Mutating a minibinder against a DUF385 domain-containing protein

The target is a DUF385 domain-containing protein from Actinomycetota.

Target sequence: MAKLIRNGNDLVLSLSFWEKIGALHSSPRTTVASVEKVEFPDELWNSTTLRGVRAPGTGIPYVVLLGTMRGKGYRDFVAIKGREKGVIVTLNSASFARWIFTLKQSRSEVETLLRDTPKG

Starting binder sequence: HNVSVAEVRAILAYLLLKYDEDLSDADKMYIARLLKELSQTPNSDRERIERIVRKIVKYFTDEQMEEFKRRFGNSSLALRLIIELHKEQ

All structures and binding effects here are computed rather than measured, and reflect how a structure prediction model judges the interface.

What happens when the starting binder takes two mutations in helix 2, lysine 28 to glutamate and leucine 35 to valine?

Result: Predicted binding is greatly reduced. Originally, Lys28 lies against target Phe17 and Trp18, and Leu35 against target Ile21. The shorter replacements may cover this hydrophobic helix poorly, but the candidate cannot be placed reliably and neither mutation can be singled out. The starting binder remains the incumbent, the best design so far.

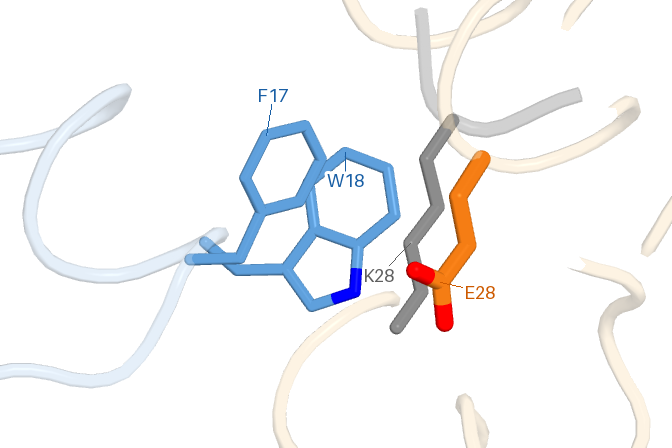
Binder lysine 28 to glutamate beside target Phe17 and Trp18, with the old side chain gray, the new one orange and the target's residues blue. Each close-up shows one of several predicted models, with close polar atoms joined by dashes; a bond that most other predictions lack is treated as absent in the text.

How does leucine 16 to valine, in the binder's helix 1, fare?

Result: It ranks far lower, with no dependable model of the complex. Leu16 rests on target Trp18. Valine is shorter and less suited to helices, so it may miss the ring or unsettle helix 1.

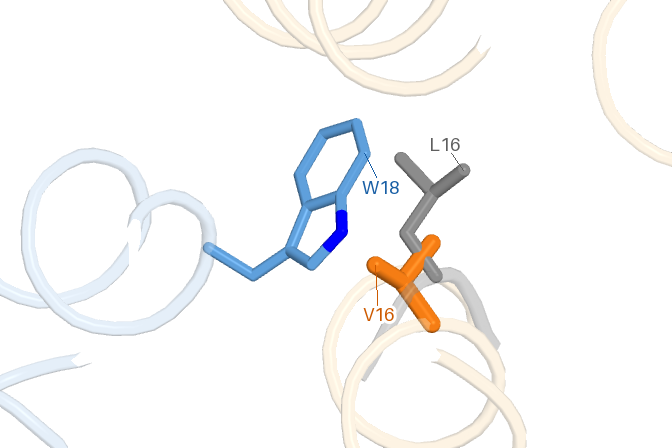
Binder leucine 16 to valine beside target Trp18.

What about changing binder leucine 17 to lysine and isoleucine 31 to glycine?

Result: The predicted loss is large, and the binding geometry becomes uncertain. Leu17 in helix 1 touches target Trp18 and Glu19, while Ile31 meets Trp18 from helix 2. Adding a charge and removing a side chain probably spoils the nonpolar pocket around that tryptophan.

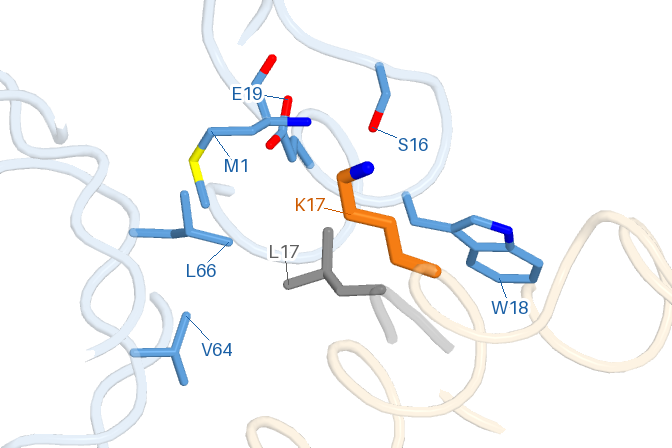
Binder leucine 17 to lysine near target Trp18, Glu19 and Leu66.

What if binder leucine 16 to valine is paired with lysine 28 to isoleucine?

Result: The modelled interaction gets much weaker. Both original residues contact target Trp18, and the candidate finds no convincing placement. Val16 fares badly alone, so this says little about Ile28.

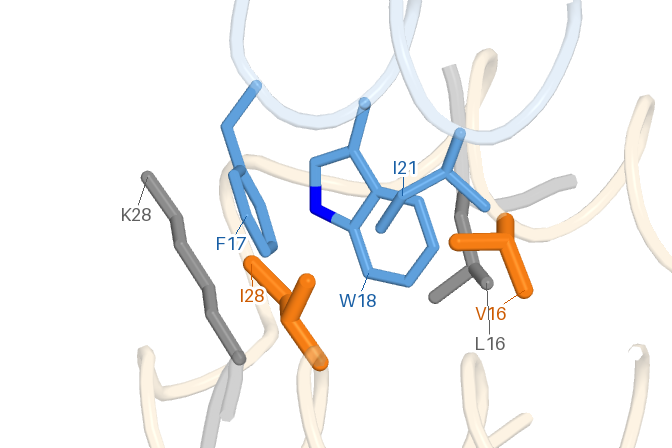
Binder lysine 28 to isoleucine and leucine 16 to valine near target Phe17, Trp18 and Ile21.

How does the binder's helix 2 respond to alanine 32 to methionine?

Result: The candidate ranks lower. Ala32 sits against target Phe17, where a long side chain may not fit, although the new complex is too uncertain to show a clash.

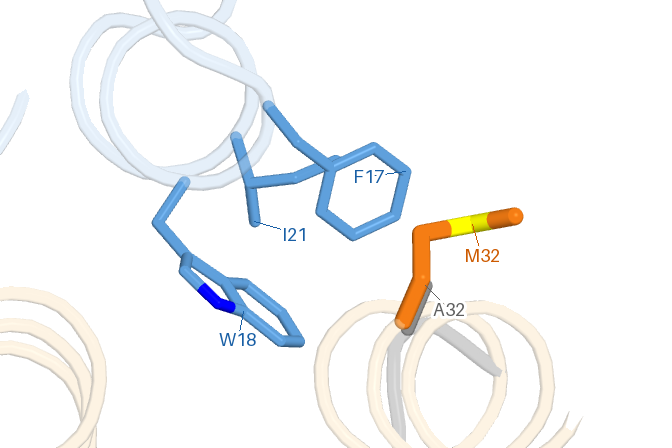
Binder alanine 32 to methionine near target Phe17, Trp18 and Ile21.

What does lysine 18 to glutamate do in the binder's helix 1?

Result: Predicted binding is improved, and this candidate becomes the incumbent. Lys18 has no consistent partner, whereas Glu18 forms a salt bridge with target Lys81. Binder Tyr14 and Leu17 also gain contact with that lysine, suggesting that opposite charges draw the helix toward the target strand.

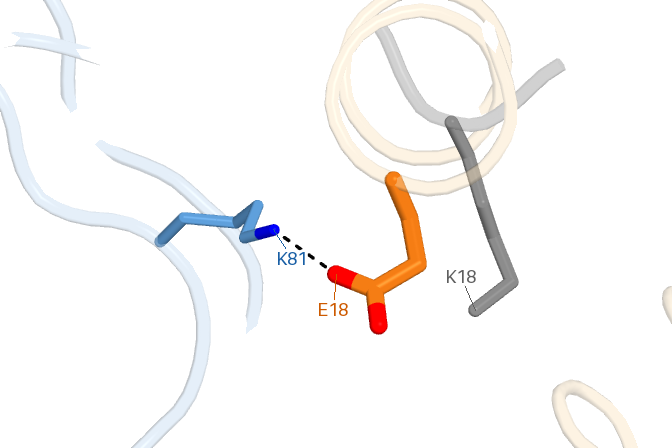
Binder lysine 18 to glutamate beside target Lys81.

With Glu18 carried forward, what comes of binder isoleucine 11 to tyrosine?

Result: A large predicted gain makes this the new incumbent. From helix 1, Ile11 touches target Ile60, while Tyr11 reaches target Val63. A broad aromatic ring plausibly covers this hydrophobic strand surface better.

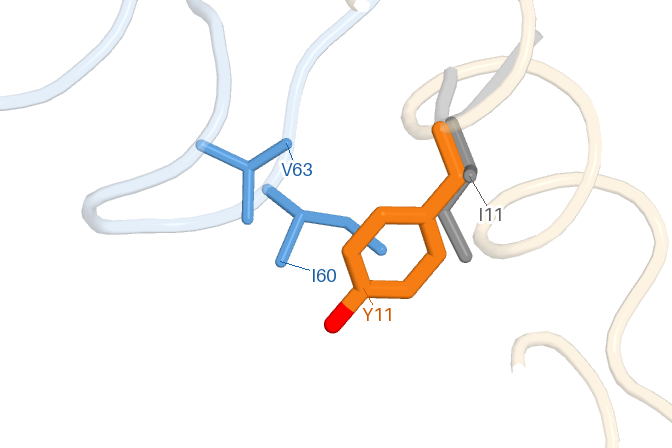
Binder isoleucine 11 to tyrosine near target Ile60 and Val63.

And binder tyrosine 11 to arginine?

Result: Predicted binding falls sharply. Arg11 lies against target Ile60 instead of Val63, and its charge probably suits the nonpolar patch poorly. Binder Glu18 is no longer close to the similarly charged target Glu84, but any relief is insufficient.

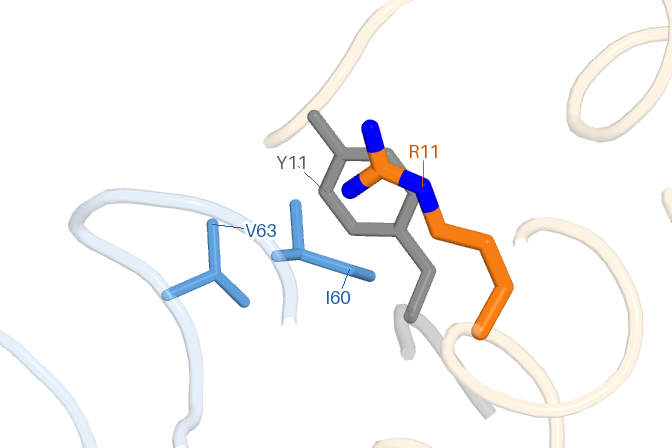
Binder tyrosine 11 to arginine near target Ile60 and Val63.

What follows from glutamate 7 to methionine plus tyrosine 14 to methionine, both in the binder's helix 1?

Result: The pair is predicted to be very harmful. Glu7 grazes target Ile60, and Met7 only brushes it and Gly59. Met14 keeps the tyrosine's contacts with target Val63 and Lys81 and adds Val64. However, binder Tyr11 loses target Val63, and binder Leu17 loses target Met1 and Lys81, so the cost may lie in disturbed neighbors.

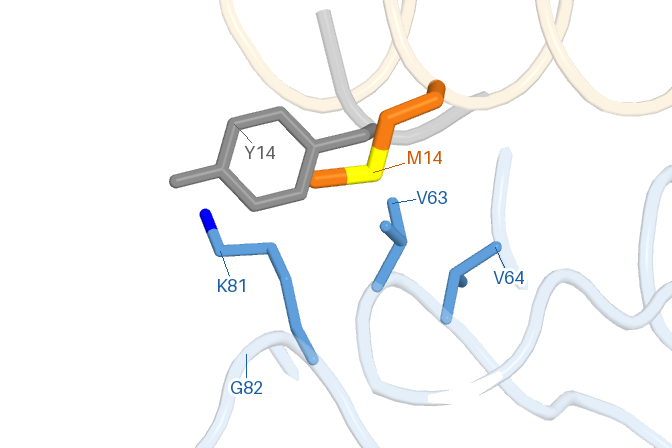
Binder tyrosine 14 to methionine near target Val63, Val64 and Lys81.

Where does binder glutamate 7 to glutamine rank?

Result: It is about level with the incumbent and is not kept. Gln7 meets target Ile60 more fully than Glu7 does, but neither that contact nor the charge appears to matter much.

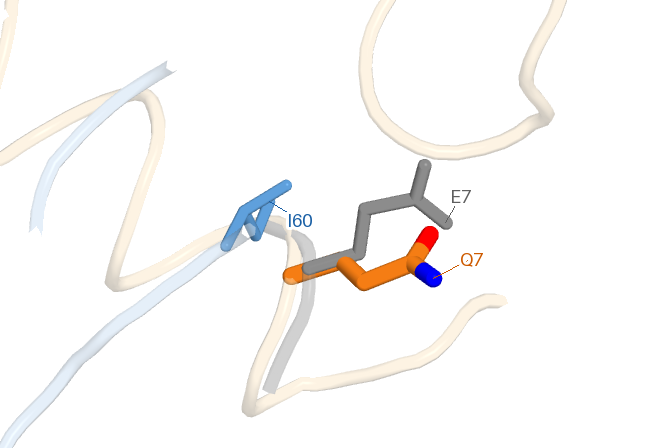
Binder glutamate 7 to glutamine beside target Ile60.

What is the effect of leucine 35 to methionine in the binder's helix 2?

Result: The modelled interaction gets far weaker. In the incumbent, Leu35 leans on target Trp18, while Met35 makes no lasting target contact. Branched leucine may fill this space better than flexible methionine.

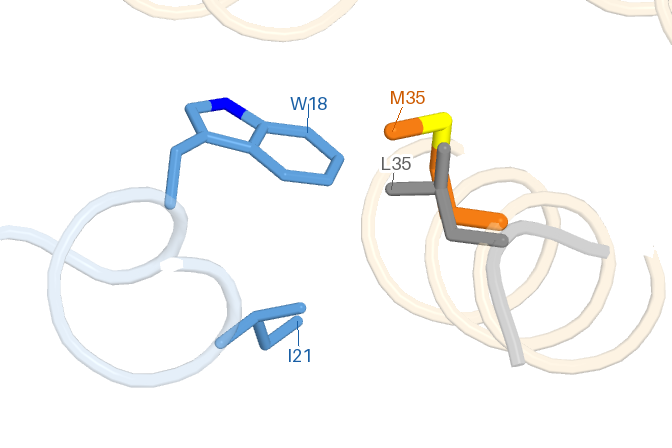
Binder leucine 35 to methionine near target Trp18 and Ile21.

How does binder leucine 17 to glutamate compare?

Result: It ranks far lower. Leu17 touches target Met1, Trp18, Glu19 and Lys81. Glu17 hydrogen bonds to target Ser16 and the Met1 backbone, but loses Trp18 and brings its negative charge beside Glu19. Those costs seem to outweigh both the new bonds and the separation of binder Glu18 from target Glu84.

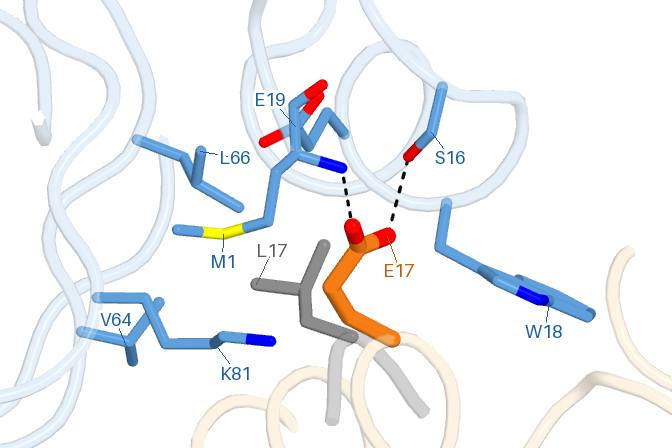
Binder leucine 17 to glutamate among target Met1, Ser16, Trp18, Glu19 and Lys81.

What happens with binder alanine 10 to aspartate in helix 1, alongside aspartate 20 to glycine in the following loop?

Result: The pair is predicted to be helpful, and both join the incumbent. Ala10 touches target Gly59 and Ile60; Asp10 keeps Ile60 and hydrogen bonds to the Gly59 backbone. Asp20 rests against and hydrogen bonds to target Trp18, while Gly20 bonds to it through its own backbone.

Elsewhere, binder Arg9 gains a hydrogen bond to the target Ile21 backbone, and binder Arg71 reaches target Val63. Binder Tyr11, Tyr14 and Leu17 lose target Val63, Lys81 and Met1, respectively. The interface appears to resettle, and neither mutation can take sole credit.

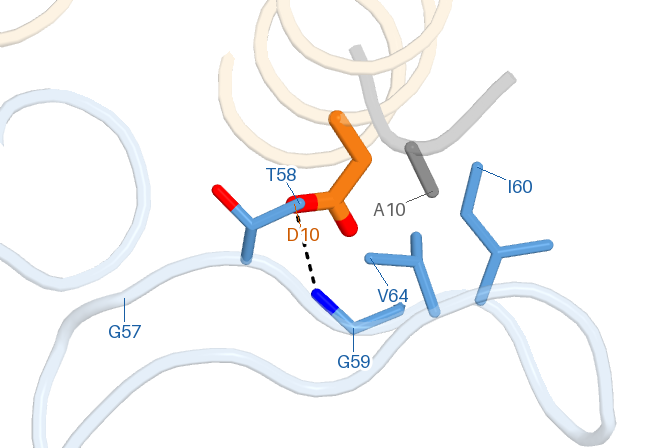
Binder alanine 10 to aspartate near target Thr58, Gly59 and Ile60.

What does phenylalanine 72 to tyrosine do in the binder's helix 4?

Result: Predicted binding is reduced. Phe72 contacts target Ile60 and Val63, but Tyr72 keeps only Val63. Binder Arg71 loses Val63, though binder Tyr14 gains target Val64. The added hydroxyl may be awkward on this greasy surface.

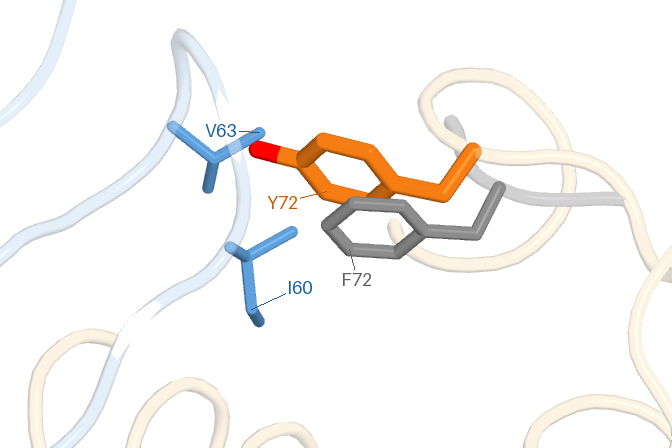
Binder phenylalanine 72 to tyrosine near target Ile60 and Val63.

What about arginine 71 to leucine, next door in the same binder helix?

Result: Predicted binding is essentially unchanged, and the incumbent stays. Leu71 gives up the arginine's contact with target Val63, which therefore looks dispensable.

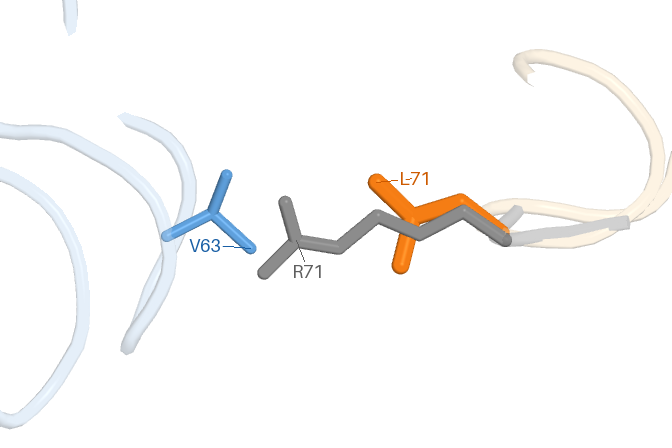
Binder arginine 71 to leucine beside target Val63.

How does binder aspartate 10 to serine fare?

Result: The mutation is predicted to be harmless, but brings no clear gain and is not kept. Ser10 touches target Thr58 instead of Ile60 and retains the hydrogen bond to the Gly59 backbone, suggesting that a negative charge is unnecessary here.

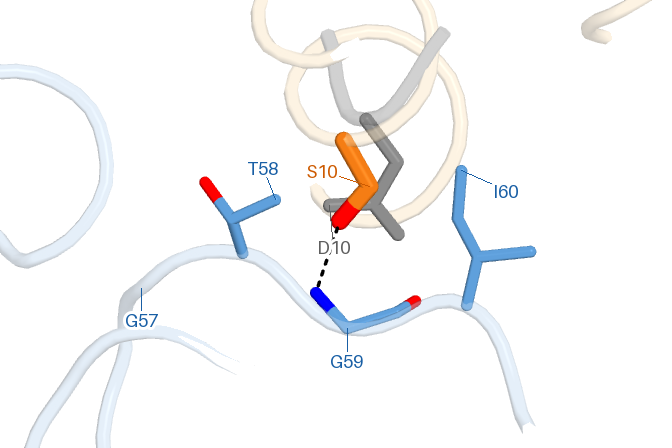
Binder aspartate 10 to serine near target Thr58, Gly59 and Ile60.

The best candidate overall combines alanine 10 to aspartate, isoleucine 11 to tyrosine, lysine 18 to glutamate and aspartate 20 to glycine. It ranks far above the starting binder, and its interface is predicted with confidence.

Final binder sequence: HNVSVAEVRDYLAYLLLEYGEDLSDADKMYIARLLKELSQTPNSDRERIERIVRKIVKYFTDEQMEEFKRRFGNSSLALRLIIELHKEQ

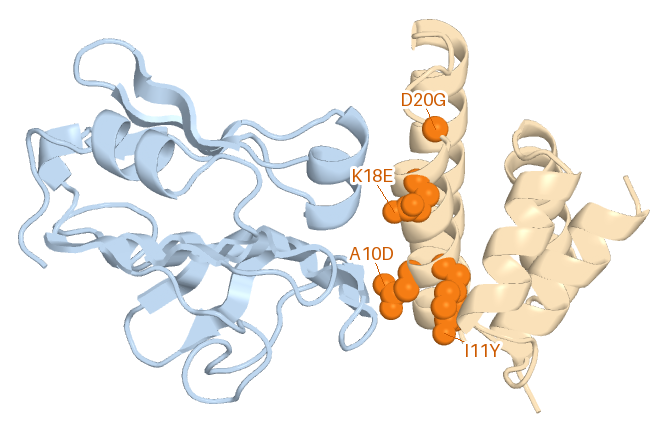
The final complex, with the target pale blue, the binder pale orange and the side chains that differ from the start as orange spheres.

The predictions favor a binder that covers two hydrophobic patches. At the target helix, binder Leu16, Leu17, Lys28 and Ile31 surround target Trp18, while Lys28, Met29 and a small Ala32 meet target Phe17. Leucine is preferred at binder positions 16, 17 and 35, although Leu35 has no steady contact in the final model. On the strands, target Ile60 and Val63 are best served by the binder's aromatic Tyr11, Tyr14 and Phe72.

Around these patches, the models favor binder Glu18 opposite target Lys81, and a small hydrogen-bonding residue at binder position 10 together with Gly20. Binder positions 7 and 71 allow some variation. The binder changes to avoid, going by these predictions, are arginine at 11, charge at 17, a shorter side chain at 16, methionine at 32 or 35, and a hydroxyl on the ring at 72.